# Substitutions in a nanobody against a helix-turn-helix protein

A tryptophan on a β-strand lies at the middle of this site, with a phenylalanine and a leucine along the same strand and a lysine and an arginine nearby. The target is a helix-turn-helix domain-containing protein from Oscillospiraceae, possibly just one domain of it, and the binder is a nanobody. All structures here are computer models, and every binding outcome is predicted from them rather than measured.

Target: MSESAKVLLNDRIEELSALIEANPICLPVSSVAAFLHVKPDALRASMEQGRCPFGFAWKLGDRAAYKVPTLAFYSWLIGAPI

Starting nanobody: QVQLVETGGGLVQAGGSLRLSCATSGFIFSLYPMGWYRQAPGKERELVASISSDGETDYADSVKGRFTISRDNAKNTISLEMNSLKPDDTAVYYCNILGGFGLGGENWGQGTQVTVSS

Numbering is sequential along each chain and follows no antibody scheme. Substitutions always belong to the binder, and each design is made from the running best.

In the starting model, the binder's P33, L47, S50, S52, L98 and F101 surround target W58. Binder D54 and E56 form salt bridges with target K67, while binder D58 and D61 pair with target R63.

## S53H, Y59L and G99D

Variant S53H/Y59L/G99D, scored against the target, shows a large predicted loss in affinity. The model cannot place it reliably, so its new contacts are unknown. Before the change, binder S53 grazes target C26 and P69, binder Y59 makes a backbone hydrogen bond to target R63, and binder G99 lightly brushes target M47, G50 and A57. Burying an aspartate's charge there could be costly, though any of the substitutions may be responsible. The starting nanobody remains the running best.

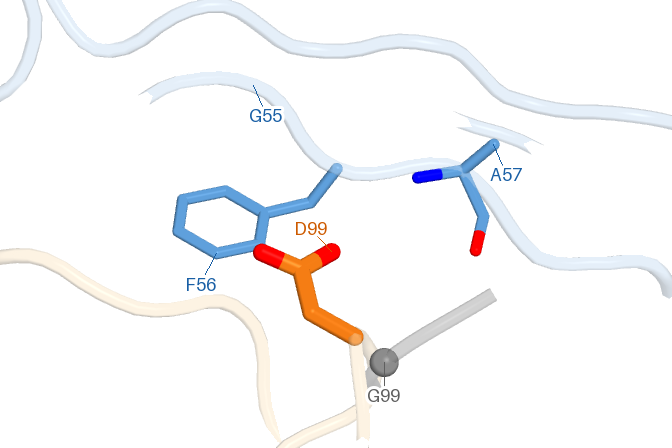
G99D laid onto the earlier pose near target G55, F56 and A57, with the old residue gray, the new one orange and the target blue. Throughout, dashed lines are the polar contacts of just the one model drawn; the description keeps to bonds found in a majority of the models.

## S53H, G99Q and E106D

Following S53H, G99Q and E106D, the binder is predicted to hold the target more tightly. In CDR2, H53 reaches further than serine, hydrogen-bonding to the backbone of target I25 and resting against target K67 and P69. In CDR3, the neutral Q99 lies against target G50. Binder position 106 has no lasting contact with either side chain, while binder I28 and L31 now reach target I82.

The added contacts plausibly explain the gain, although no substitution is isolated. S53H evidently can be accommodated, which points to Y59L or G99D in the previous design. All three substitutions carry forward into the new running best.

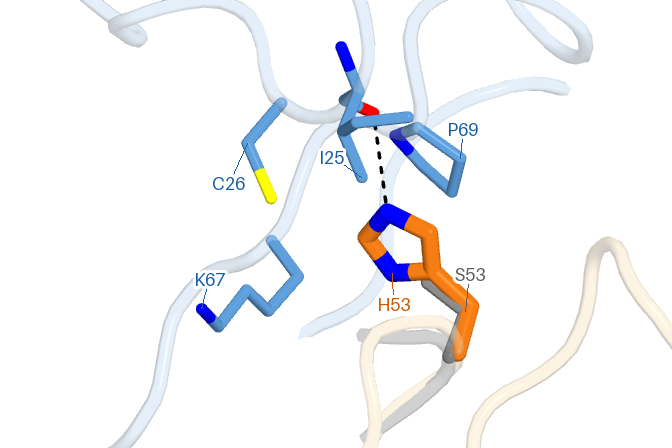
S53H beside target I25, C26, K67 and P69.

## S50D and F101Y

Against the running best, the S50D/F101Y variant loses heavily on predicted affinity, with no dependable binding mode. Binder S50 hydrogen-bonds to target W58 and sits against it, so aspartate would put a charge beside a largely nonpolar ring. Binder F101 nestles among target E48, A57, W58, K59, A64 and Y66, where an added hydroxyl may lack room. Neither substitution is kept.

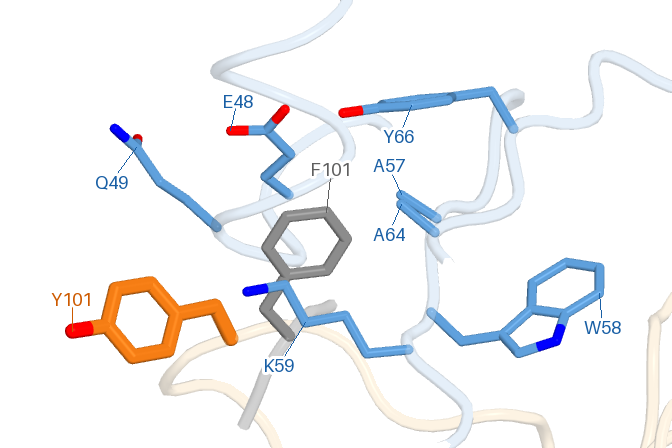
F101Y laid onto the earlier pose among target E48, A57, W58, K59, A64 and Y66.

## P33K, Y59H and L98M

With P33K, Y59H and L98M, predicted binding weakens sharply, and the model settles on no clear arrangement. Binder P33 lies against target F56 and W58, and binder L98 against that same tryptophan. Replacing compact proline with long, charged lysine seems the harshest change. Methionine stays hydrophobic, and histidine could in principle keep the backbone bond from binder 59 to target R63. The running best stands.

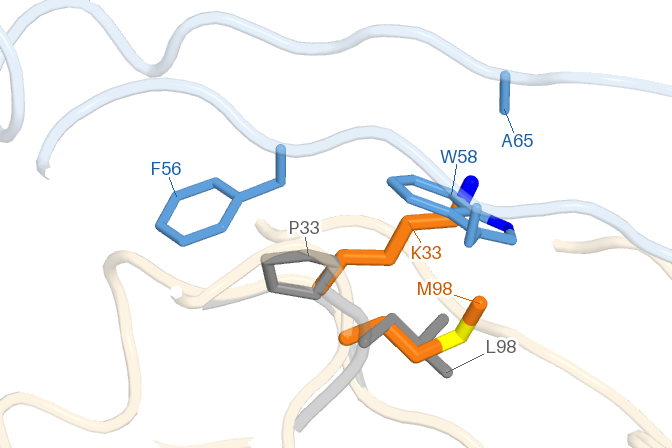
P33K and L98M laid onto the earlier pose near target F56, W58 and A65.

## D54S and L98Y

Variant D54S/L98Y shows a steep drop in computed affinity, and its position on the target is uncertain. Binder D54 touches target C26 and forms a salt bridge with target K67, which serine cannot do. Tyrosine at binder 98 brings a bigger, more rigid side chain to target W58. Lost charge pairing, crowding or both could account for the drop, and the design is set aside.

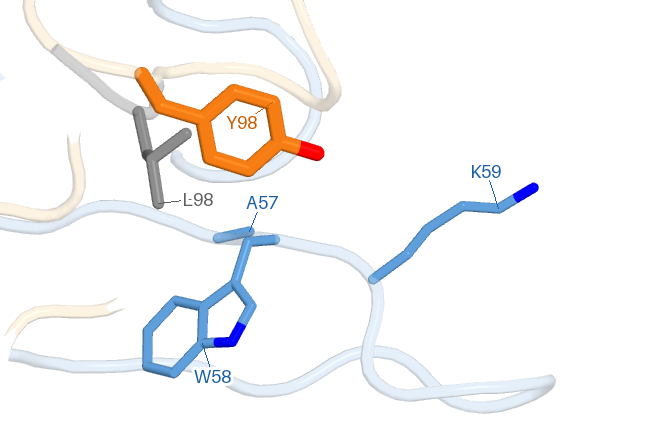
L98Y with target A57, W58 and K59.

## E56W, L98K and F101Y

Following E56W, L98K and F101Y, the binder is expected to bind far less tightly, and no trustworthy complex emerges. Binder E56 supplies the other salt bridge to target K67, and tryptophan removes that charge. Lysine puts a charge where binder L98 meets target W58, and the enclosed binder F101 again gains a hydroxyl. Each is a plausible liability, and none carries forward.

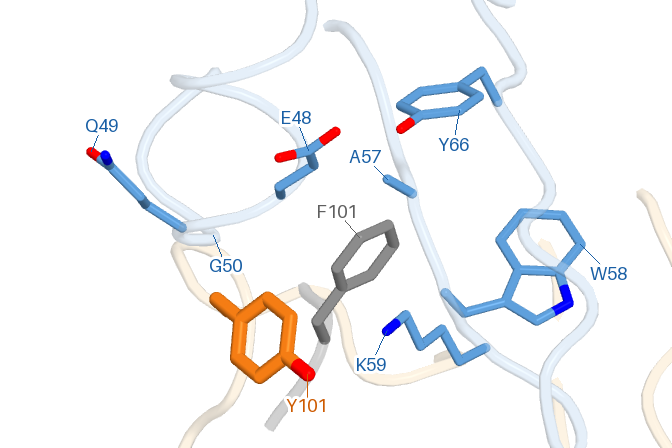
F101Y laid onto the earlier pose near target E48, A57, W58, K59 and Y66.

## L31F and G100S

Against the running best, the L31F/G100S variant falls far behind on predicted affinity and cannot be docked with confidence. Binder L31 fits against target L71, A72 and I82, a hydrophobic patch that may not accept a rigid ring. Binder G100 makes a backbone-to-backbone hydrogen bond with target A57. Glycine allows a close approach and unusual backbone angles, which even serine might hinder. Both substitutions are dropped.

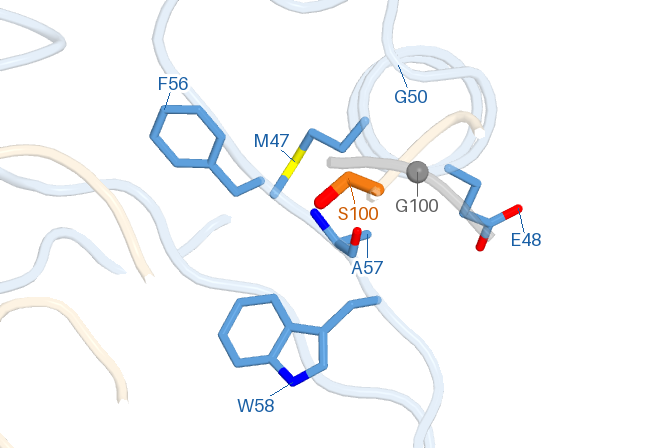
G100S laid onto the earlier pose near target M47, E48, F56, A57 and W58.

## I28E, P33R and L98K

With I28E, P33R and L98K, modelled binding deteriorates greatly, leaving no credible placement. All three replace nonpolar contacts with charged side chains: binder I28 touches target I82, binder P33 touches target F56 and W58, and binder L98 also touches the tryptophan. Cations can interact well with aromatic rings, but here the cost of shedding water and fitting longer chains probably dominates. The running best is unchanged.

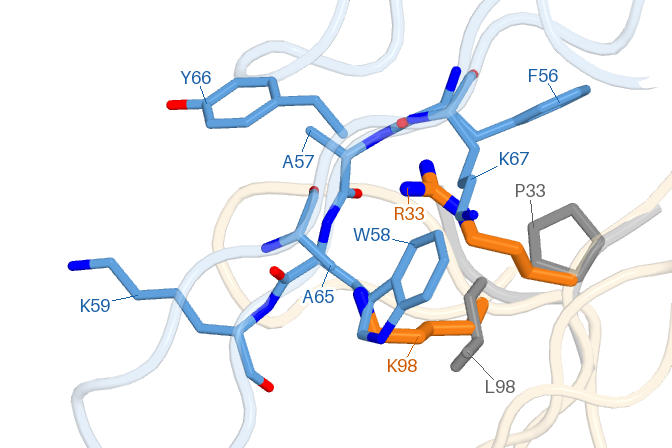
P33R and L98K laid onto the earlier pose near target F56, W58, K59 and K67.

## I28Y and G100M

Variant I28Y/G100M suffers a large loss in predicted affinity, with its geometry unresolved. Tyrosine might still cover target I82 as binder I28 does. Methionine, however, adds a long side chain where the backbone of binder G100 meets that of target A57. This looks the likelier problem, though the pair cannot be separated. Neither is retained.

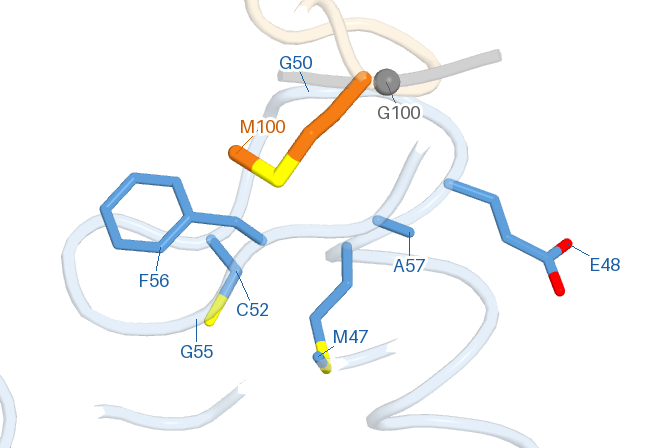
G100M laid onto the earlier pose near target M47, E48, G50, F56 and A57.

## S52A and Y59F

Following S52A and Y59F, the binder is predicted to grip the target more tightly. Each substitution removes a hydroxyl and preserves the existing contacts. Binder A52 sits against target W58 and K67 as serine did, and binder F59 keeps the backbone hydrogen bond to target R63. Elsewhere, binder L103 gains contact with target Q49.

Alanine may suit the nonpolar surface of the tryptophan and the lysine's hydrocarbon stem better than serine, but these contacts explain the gain only partly. Both substitutions carry forward as the new running best.

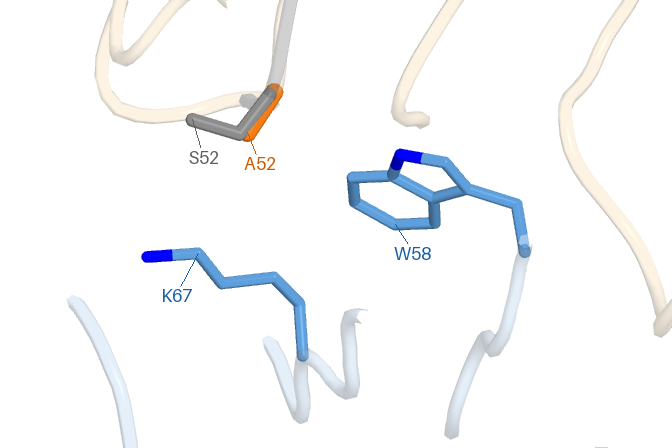
S52A beside target W58 and K67.

## E56Y, G100A and F101Y

Against the running best, the E56Y/G100A/F101Y variant loses by a wide margin on computed affinity, and no convincing pose is found. Tyrosine at binder 56 gives up the salt bridge to target K67. The other two substitutions enlarge neighbouring CDR3 residues whose backbones hydrogen-bond to target A57 and E48. Even a methyl and a hydroxyl could unsettle so close a fit. The design is discarded.

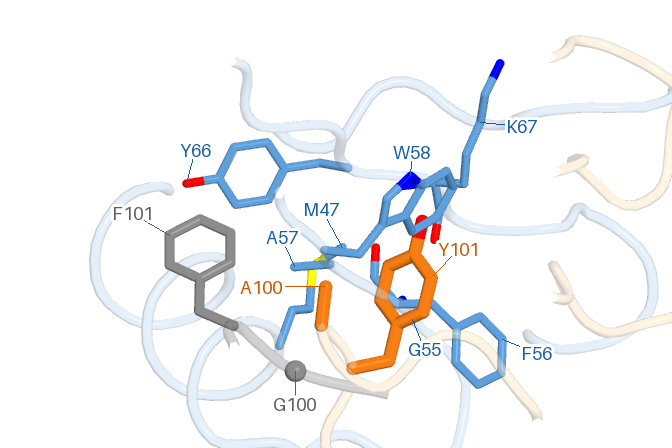
F101Y and G100A laid onto the earlier pose near target F56, A57, W58 and Y66.

## Y32F and P33S

With Y32F and P33S, predicted binding weakens substantially. In the running best, binder Y32 lies against target F56 and I82 and hydrogen-bonds to the latter's backbone, while binder P33 covers target F56 and W58. Neither replacement keeps a stable contact. Binder F101 also loses target Y66, and binder L103 loses target Q49.

Removing the tyrosine hydroxyl and the proline ring may loosen CDR1 enough to shift CDR3 as well. The running best keeps Y32 and P33.

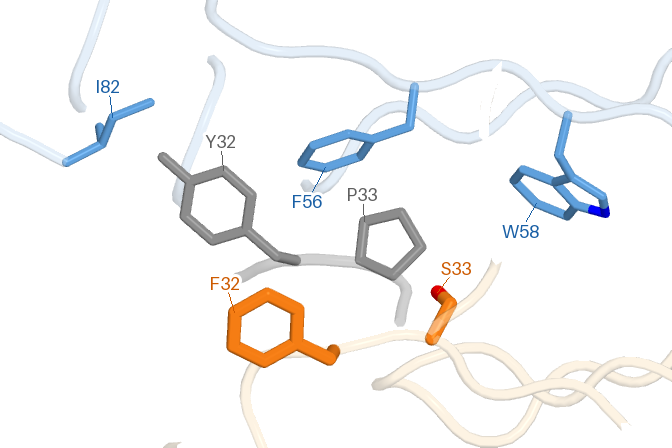
Y32F and P33S with target F56, W58 and I82.

## Y32H, H53N and G100P

Variant Y32H/H53N/G100P shows a major fall in predicted affinity, with no reliable model of the complex. Histidine is shorter than binder Y32 and may miss the backbone of target I82. Asparagine offers less surface than binder H53 to target K67 and P69. Proline restricts the backbone and lacks an amide hydrogen, so it could disrupt the bond between binder 100 and target A57. None is kept.

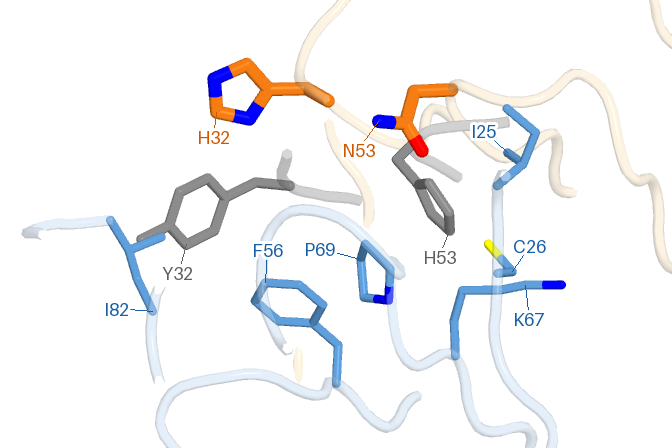
H53N and Y32H with target I25, F56, K67, P69 and I82.

## E56R and F59M

Following E56R and F59M, the binder is expected to bind much more weakly, and its orientation is in doubt. Arginine replaces the salt bridge between binder E56 and target K67 with a likely repulsion. Binder F59 contacts target R63 through its backbone, so the contacts say little about methionine's effect. The running best stays.

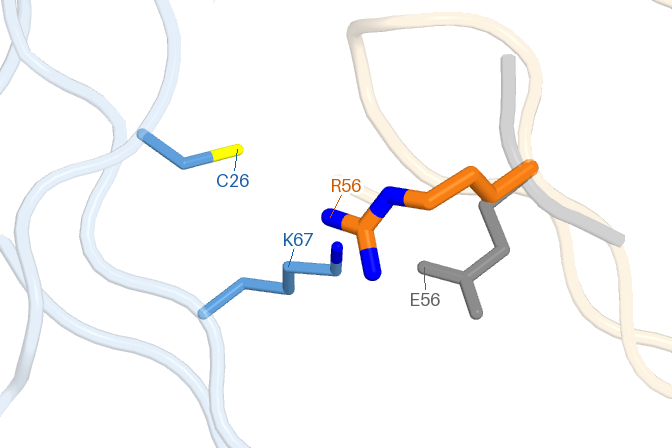
E56R laid onto the earlier pose near target C26 and K67.

## D58W, G100M and L103Q

Against the running best, the D58W/G100M/L103Q variant loses badly on predicted affinity and has no well-defined placement. Binder D58 touches target L60 and pairs with target R63, so tryptophan trades a salt bridge for bulk. Methionine may again crowd the approach of binder 100 to target A57, and glutamine makes the contact of binder 103 with target Q49 more polar. All three are dropped.

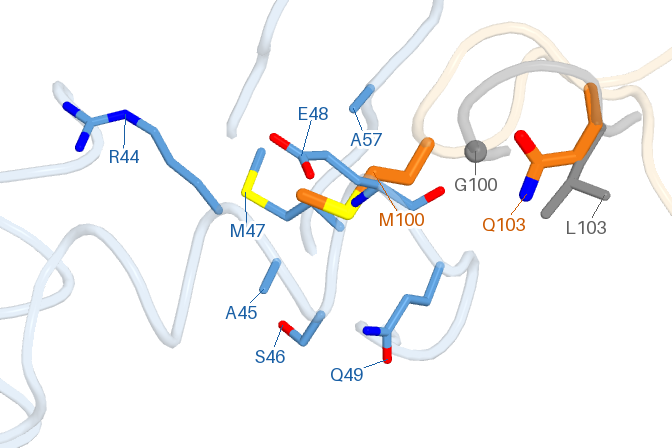
G100M and L103Q laid onto the earlier pose near target M47, E48, Q49 and A57.

## Y32S, L98D and G100F

With Y32S, L98D and G100F, computed binding falls steeply, and the model finds no secure fit. Serine removes the ring that binder Y32 lays against target F56 and I82. Aspartate replaces the hydrophobic contact of binder L98 with target W58, and phenylalanine adds bulk at the backbone contact with target A57. Any one might suffice, and none carries forward.

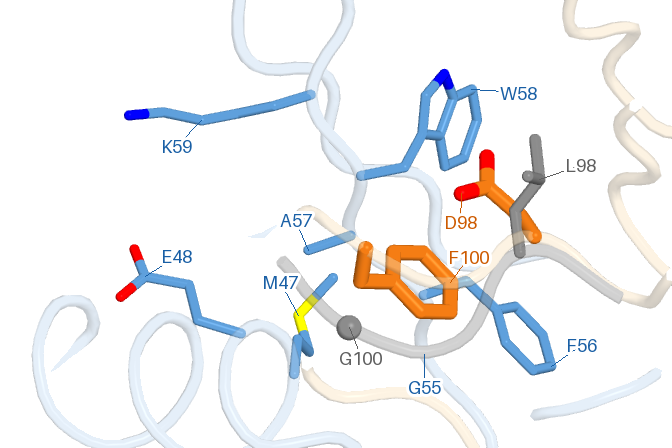
G100F and L98D laid onto the earlier pose near target F56, A57, W58 and K59.

## L98F and L103R

Variant L98F/L103R gives a large predicted loss in affinity, with too uncertain a structure to read new contacts. Phenylalanine keeps binder 98 hydrophobic but changes the shape presented to target W58. Arginine adds length and charge where binder L103 meets target Q49. The leucine's shape may matter at 98, though the arginine confounds that reading. The running best holds.

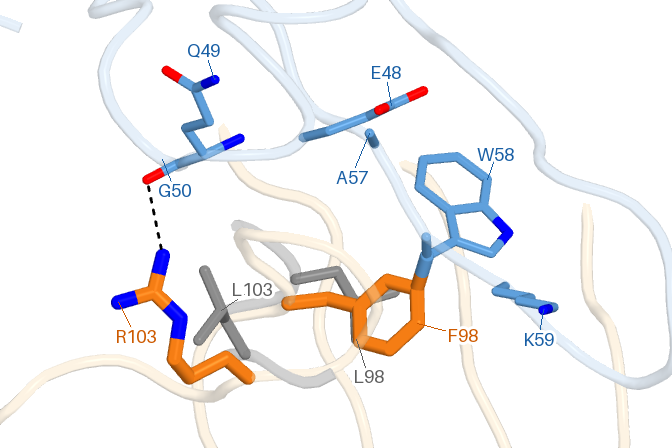
L98F and L103R with target E48, Q49, W58 and K59.

## I28M, A52P and G100R

Following I28M, A52P and G100R, the binder is predicted to bind far less tightly, without a dependable docking geometry. Methionine is a mild change from binder I28 beside target I82. Proline could distort CDR2 where binder A52 meets target W58 and K67, and arginine demands space that binder G100 does not need beside target A57. The substitutions are not kept.

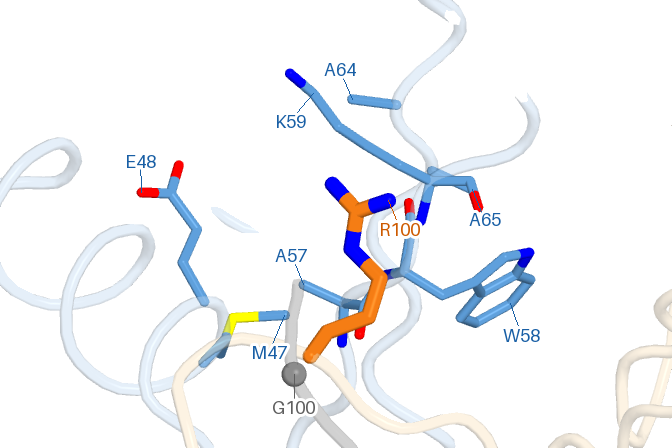
G100R laid onto the earlier pose near target M47, E48, A57, W58 and K59.

## The overall best design

The best design carries S52A, S53H, Y59F, G99Q and E106D. Its predicted binding is far better than the starting nanobody's, and its interface is modelled with confidence. In this model, binder Q99 rests against target F56.

Final nanobody: QVQLVETGGGLVQAGGSLRLSCATSGFIFSLYPMGWYRQAPGKERELVASIAHDGETDFADSVKGRFTISRDNAKNTISLEMNSLKPDDTAVYYCNILQGFGLGGDNWGQGTQVTVSS

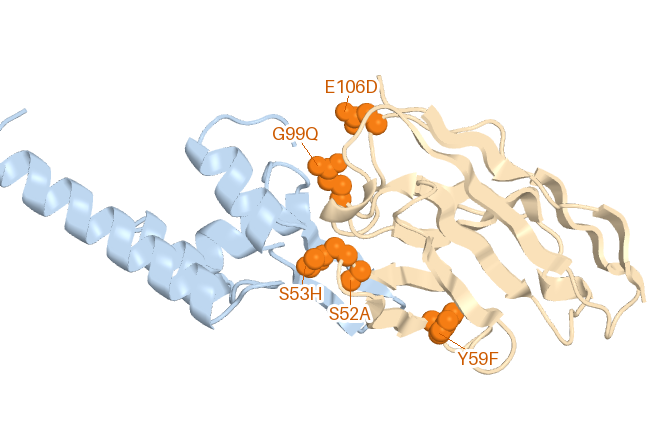
The final complex, with the target pale blue, the binder pale orange and side chains that differ from the start as orange spheres.

## What this target wants from a binder

Every design combines substitutions, so preferences at single positions are inferences.

The predictions favor a close, uncharged fit around target F56 and W58, supplied by binder Y32, P33, L47, S50, A52, L98 and F101. They favor keeping glycine at binder 100, whose backbone meets target A57, and phenylalanine at binder 101. Every design that alters P33, L98, G100 or F101 fares far worse, even when the replacement is conservative.

Around that core, the predictions favor acidic side chains at binder 54 and 56 for target K67, and at binder 58 and 61 for target R63. Aliphatic residues at binder 28 and 31 cover target I82, and binder Y32 hydrogen-bonds to its backbone. The gains come with histidine at binder 53 reaching target I25, neutral glutamine at 99, and alanine at 52 together with phenylalanine at 59.

The changes to avoid, on these predictions, are added charge or bulk against the target's aromatic pair, any side chain at binder 100, and loss or reversal of the negative charges facing target K67 and R63.